How can a small protein grip a surface that mixes greasy side chains, clustered acids and an exposed stretch of backbone? The greasy parts favor burial, while the polar parts give up their water only at a cost. That is the problem posed by this site on a carrier domain-containing protein from Actinomycetes.

Target sequence: MNDERRRLADLVVAATDGEISLEDALAAEVPFSALGMTSLGIMRLIDAIEDDFGIELDLTAEVPVALTQTVDSIAVYLAEVSAAGR

Starting 71-residue minibinder: PPGASRAAIERLGRLVVNHLKNVGPDLLAPERIDLDVVDRRVRRIARRDPELRGVPVREAREAFEAAVRAL

The predicted pose of the binder on its target:
Amino acid sequence: MNDERRRLADLVVAATDGEISLEDALAAEVPFSALGMTSLGIMRLIDAIEDDFGIELDLTAEVPVALTQTVDSIAVYLAEVSAAGR
Amino acid sequence: PPGASRAAIERLGRLVVNHLKNVGPDLLAPERIDLDVVDRRVRRIARRDPELRGVPVREAREAFEAAVRAL
Repeated sequence: MNDERRRLADLVVAATDGEISLEDALAAEVPFSALGMTSLGIMRLIDAIEDDFGIELDLTAEVPVALTQTVDSIAVYLAEVSAAGR
Repeated sequence: PPGASRAAIERLGRLVVNHLKNVGPDLLAPERIDLDVVDRRVRRIARRDPELRGVPVREAREAFEAAVRAL
């Protein structure tokens, strides 16, 4: 079990007030929008990721697509940002 | 020393509008605008730009609302 995946899935659940279940967030291979996440959910998720992982997104630009798709795509994005900061 | 300039206030309001448009334009609907959402956007954008840091949240929210009306 990957603690980061669980951590990200918890953020998805919180961002949607539980409308996306923890099980669905962990298992999903379809975009969050296909699971019913709204624009408000996406915005809440972005904020939660910034706060939890200590990153700063450029809020004047489009949201990175990887942050809006799945827990796994978010994890890939975060790994890439971490590697670039080395 | 003077407070935040009118230009800075108006720019921050427009930046919040543009940010919400990028996330999802449905967030700009009057029935869907949540003051906590707007205030959070204002604070996150302003803290990263020295020219915007001094803009009071209330004034930025008013500028946001004016910019939404202009759509």

Every structure and every gain, loss or tie described here is computed rather than measured.

At the start, the binder's first helix lies against target Met43 and Leu59, the following loop meets target Ser39 and Leu40, and the second helix presents arginines to the target's acidic region. All mutations are in the binder, and each mutant is compared with its parent, the best design so far.

## Mutant 1: Gly24Tyr and Arg48Glu

Binder Gly24, in the loop, grazes target Ser39. Arg48, in the second helix, rests against target Glu56 and hydrogen-bonds to the target's Leu57 backbone. With both mutations in place, the binder is predicted to bind far worse, and the parent stays. No reliable pose emerges, but glutamate's side chain cannot donate that hydrogen bond and may repel nearby acids. Tyrosine could also crowd the loop.

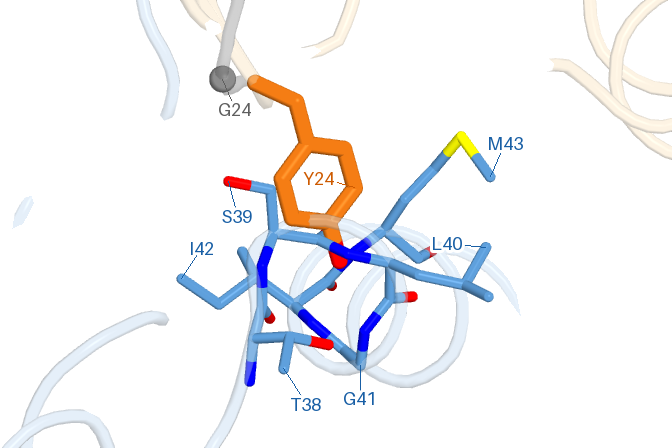
Gly24Tyr overlaid on the parent's pose near target Ser39 and Leu40, with the old residue gray, the new orange and the target blue. In every panel, a dashed line is a polar contact in that particular model; the discussion ignores those that don't recur across predictions.

## Mutant 2: Leu27Phe and Ile45Ala

Binder Leu27, in the loop, touches target Ser39 and Leu40, while second-helix Ile45 meets target Leu59. The pair is expected to be highly detrimental to binding and is dropped. Without a dependable model of the complex, we can only suspect that phenylalanine is too bulky or that alanine leaves a gap.

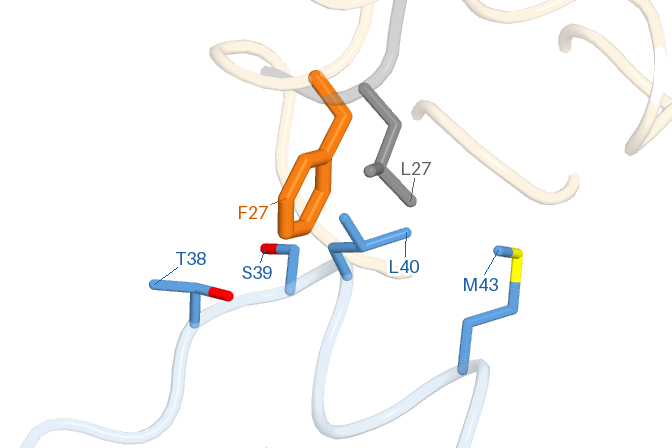
Leu27Phe overlaid on the parent's pose beside target Ser39, Leu40 and Met43.

## Mutant 3: Arg44Gln and Ile45Val

From the second helix, binder Arg44 forms salt bridges with target Asp47, Glu50 and Asp51, and Ile45 contacts target Leu59. Judged against the parent, these mutations diminish predicted binding and are discarded. The pose is uncertain, and either lost charge or reduced packing could be responsible.

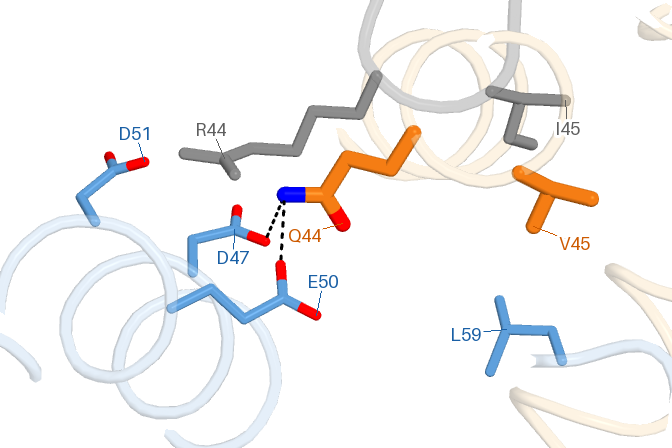
Arg44Gln and Ile45Val with target Asp47, Glu50, Asp51 and Leu59.

## Mutant 4: Val23His and Arg40Lys

Binder Val23, in the first helix, sits against target Met43, and second-helix Arg40 only brushes target Asp47 and Asp51. The mutant's modelled grip is about as tight as before, so the parent remains. His23 keeps target Met43, reaches target Val63 and makes a backbone hydrogen bond with target Ser39. Lys40 pairs with target Asp47, but binder Arg44 loses its bridge to target Asp51, so gains and losses may cancel.

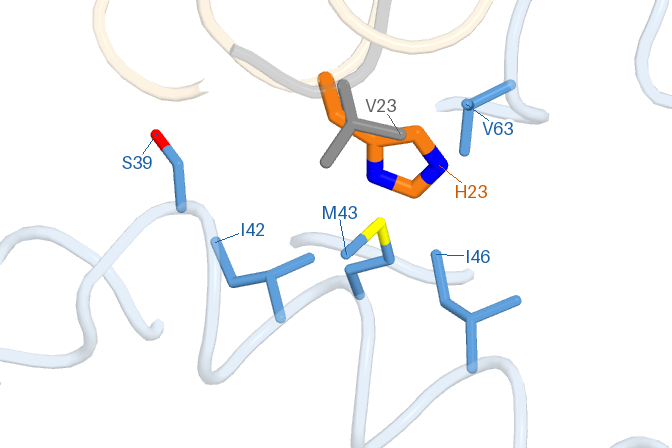
Val23His among target Ser39, Met43 and Val63.

## Mutant 5: Arg44Gln and Arg48Met

Binder Arg44 engages the target's acid cluster, and Arg48 bonds to the target's Leu57 backbone. With both replaced, the complex is predicted to form much less readily, and neither mutation is kept. No convincing pose results. Methionine preserves much of arginine's length, which suggests that length alone cannot rescue this pair.

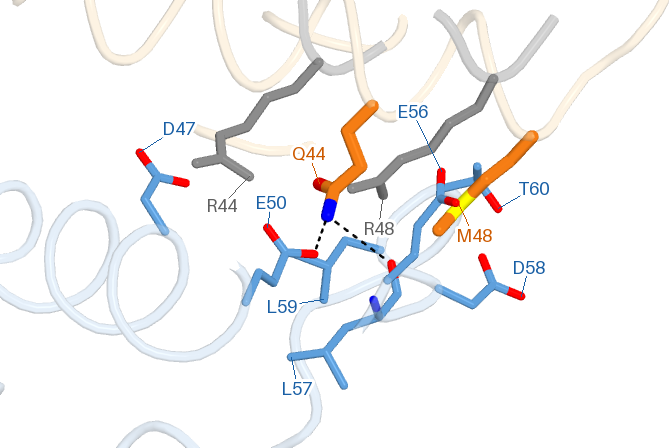
Arg44Gln and Arg48Met near target Asp47, Glu50 and Leu57.

## Mutant 6: His19Glu and Asn22Ser

In the first helix, binder His19 touches target Leu59 and hydrogen-bonds to its backbone, while Asn22 scarcely reaches target Thr60 and Ala61. This mutant is predicted to bind more tightly and becomes the parent.

Glu19 retains the backbone bond and adds contact with target Thr60. Ser22 hydrogen-bonds to the backbone of target Leu59, Thr60 and Ala61. Elsewhere, binder Arg48 gains a salt bridge with target Asp58, and binder Val23 reaches target Val63. A fuller hold on the target loop probably outweighs placing Glu19 near the like-charged target Asp58, though neither mutation can be credited alone.

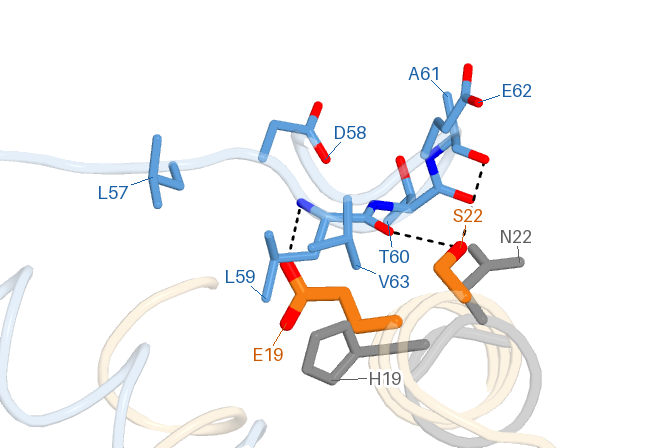
His19Glu and Asn22Ser along the target loop from Leu57 to Val63.

## Mutant 7: Val23Trp and Arg48Lys

Binder Val23 now nestles among target Ile42, Met43 and Val63, and Arg48 holds target Leu57 and Asp58. With these mutations, computed binding is far worse, so the parent stands. No trustworthy pose is found. Tryptophan may overfill the space, and lysine, though positive, lacks arginine's broad array of hydrogen-bond donors.

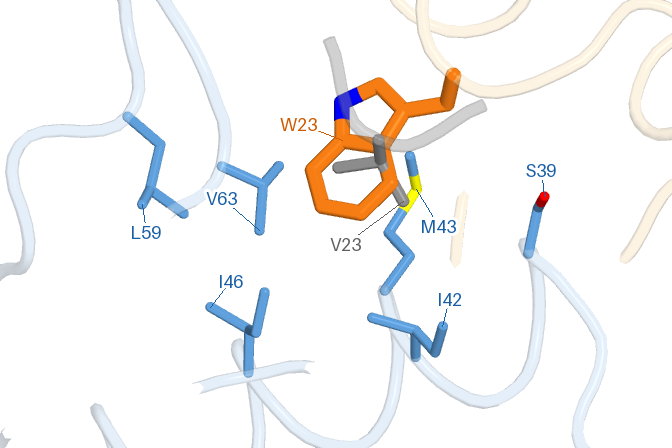
Val23Trp beside target Ile42, Met43 and Val63.

## Mutant 8: Arg44Gln and Arg48Gln

In this parent, binder Arg44 bridges to target Glu50 and Asp51, and Arg48 to target Asp58. The double mutation is predicted to harm binding severely and is set aside. The binder cannot be placed reliably. Glutamine still donates hydrogen bonds, but being shorter and neutral may make it a poor substitute.

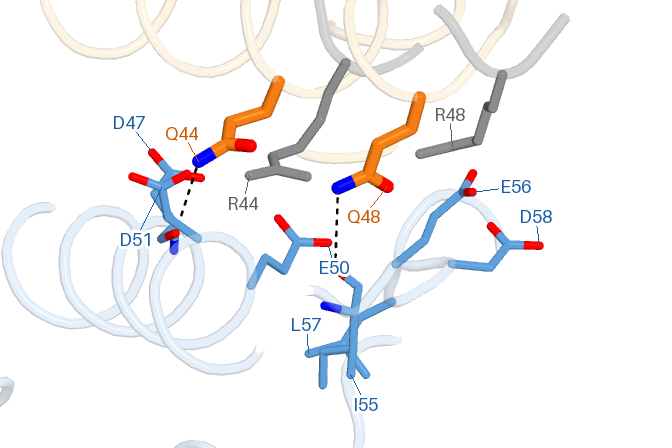
Arg44Gln and Arg48Gln with target Glu50, Asp51, Leu57 and Asp58.

## Mutant 9: Leu27Tyr and Arg48Gln

Binder Leu27 covers target Ser39 and Leu40, while Arg48 grips target Leu57 and Asp58. Relative to the parent, the pair greatly diminishes expected binding and is not retained. With the pose unresolved, the likely cost of losing arginine cannot be separated from that of adding a ring.

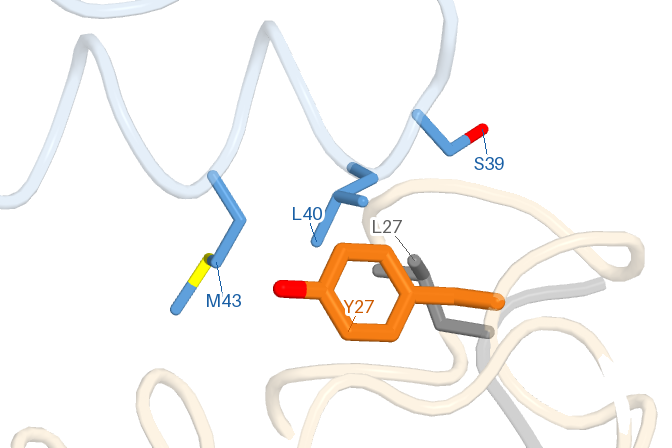
Leu27Tyr next to target Ser39, Leu40 and Met43.

## Mutant 10: Val37Ile and Arg40Glu

In the second helix, binder Val37 touches target Met43, and Arg40 skims target Asp47. The predicted grip is looser than before, and the parent is kept. Ile37 contacts target Leu40 instead, while Glu40 pairs with the binder's own Arg44 and sits near target Asp47. Binder Glu19 and Ser22 lose backbone bonds to target Leu59 and Thr60, respectively. Repulsion and these losses plausibly outweigh new contacts elsewhere.

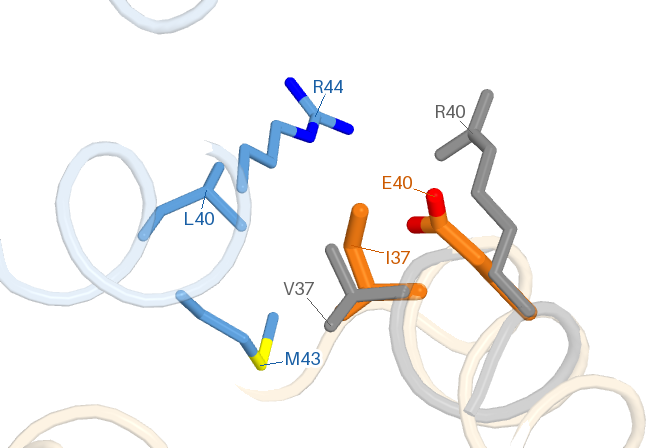
Val37Ile and Arg40Glu near target Leu40, Met43 and Arg44, with the parent overlaid on the new pose.

## Mutant 11: Glu19Leu and Asp34Gly

Binder Glu19 bonds to the target's Leu59 backbone, and Asp34, in a loop, leans on target Leu40. After these mutations the complex is expected to form less readily, so both are dropped. Leu19 touches target Leu59, Glu62 and Val63 without that bond, and Gly34 nearly loses contact. Binder Ser22 also gives up its bonds to target Leu59 and Thr60, suggesting that greasy contact poorly replaces this polar network.

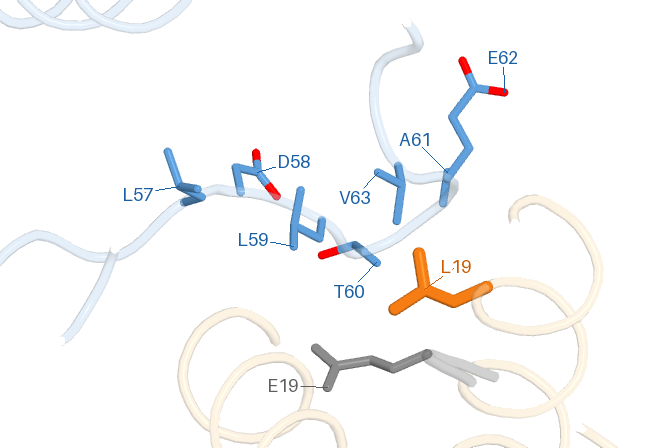
Glu19Leu facing target Leu59, Glu62 and Val63.

## Mutant 12: Leu15Asn and Ser22Asn

Binder Leu15, in the first helix, rests on target Thr60, and Ser22 bonds to the target backbone from Leu59 to Ala61. The mutant is computed to bind more tightly and becomes the parent. Asn15 still touches target Thr60, the restored Asn22 bonds to the backbone of target Leu59 and Thr60, and binder Arg40 gains a bridge to target Asp47. These contacts do not clearly explain the gain, but serine is evidently dispensable at position 22.

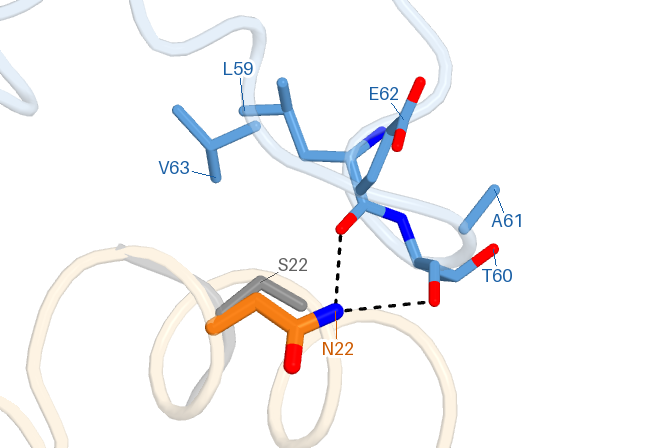
Ser22Asn alongside target Leu59, Thr60 and Ala61.

## Mutant 13: Glu19Phe and Arg48Lys

Binder Glu19 and Arg48 hydrogen-bond to the target backbone at Leu59 and Leu57, respectively. With both mutated, the binder is predicted to bind far worse, and the parent stays. There is no dependable pose, but phenylalanine's side chain cannot make the first bond and lysine may not reproduce the second.

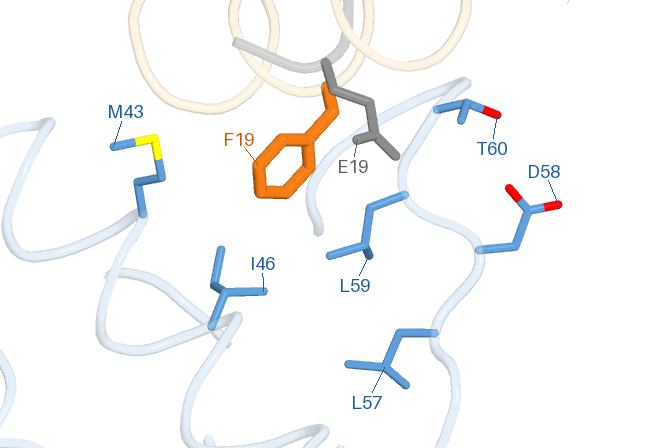
Glu19Phe near target Asp58, Leu59 and Thr60.

## Mutant 14: Ala4Pro and Arg44His

Binder Ala4, in the opening loop, has no lasting target contact. Arg44 bonds to the target's Asp47 backbone and bridges to target Glu50 and Asp51. The pair is predicted to benefit binding and is carried forward.

Pro4 makes no steady contact either, and His44 simply lies against target Glu50. Binder Arg43 picks up target Asp51, while binder Arg47 loses its bridge to target Glu56. Histidine may ease crowding among positive charges, or proline may stiffen the loop, but the contacts cannot settle this.

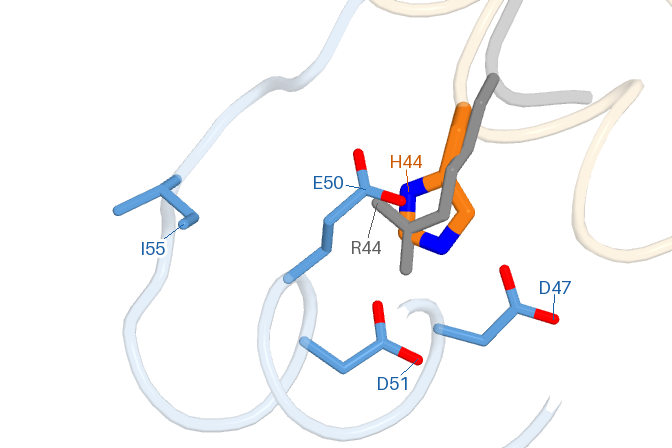
Arg44His with target Asp47, Glu50 and Asp51.

## Mutant 15: Asn18Asp and Ala29Asp

Binder Asn18, in the first helix, touches target Thr60, and loop residue Ala29 has no stable target partner. Judged against the parent, predicted binding is essentially unchanged, and the mutations are not adopted. Asp18 keeps the same contact and Asp29 gains none, so the added charges probably remain in water.

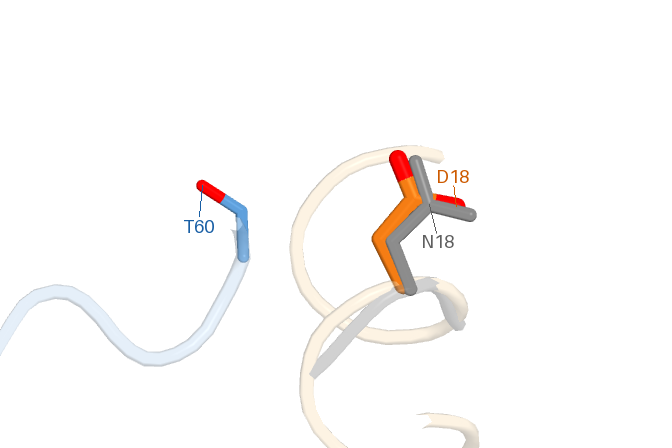
Asn18Asp beside target Thr60.

## Mutant 16: Glu19His and Arg48Val

Binder Glu19 contacts target Leu59 and Thr60, and Arg48 holds target Leu57 and Asp58. The modelled grip is far looser, with no reliable pose, and the parent is retained. Since histidine bonded to the target loop in the starting design, the short, nonpolar valine is the likelier cause.

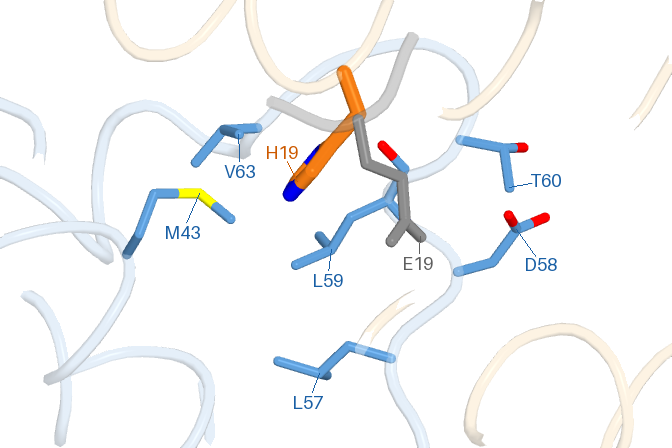
Glu19His near target Asp58, Leu59 and Thr60.

## The resulting design

Mutant 14 is the best overall, with predicted binding far better than at the start. It carries Ala4Pro, Leu15Asn, His19Glu and Arg44His, with position 22 back at asparagine.

Final sequence: PPGPSRAAIERLGRNVVNELKNVGPDLLAPERIDLDVVDRRVRHIARRDPELRGVPVREAREAFEAAVRAL

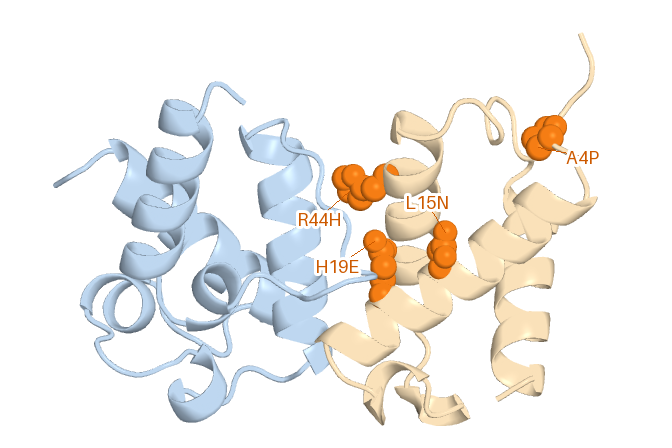
The whole final complex, with the target pale blue, the binder pale orange and side chains that differ from the start as orange spheres.

## What this target wants

The predictions favor a binder that hydrogen-bonds to the target's loop backbone from Leu57 to Ala61, using arginine at binder position 48, glutamate at 19, and asparagine or serine at 22. Every mutant lacking Arg48 fares far worse, even with lysine there, although each also carries another mutation.

They also favor moderately sized aliphatic side chains at binder positions 20, 23 and 27 around target Met43, and arginines at binder positions 41, 43 and 47 facing target Asp47, Glu50 and Asp51. Binder position 44 can be histidine.

With the caution that mutations always come in pairs here, the predictions argue against large aromatics at binder positions 23, 24 and 27, greasy residues at 19, an acid at 40, glutamine at 44, a smaller side chain at 45 and, above all, replacing Arg48.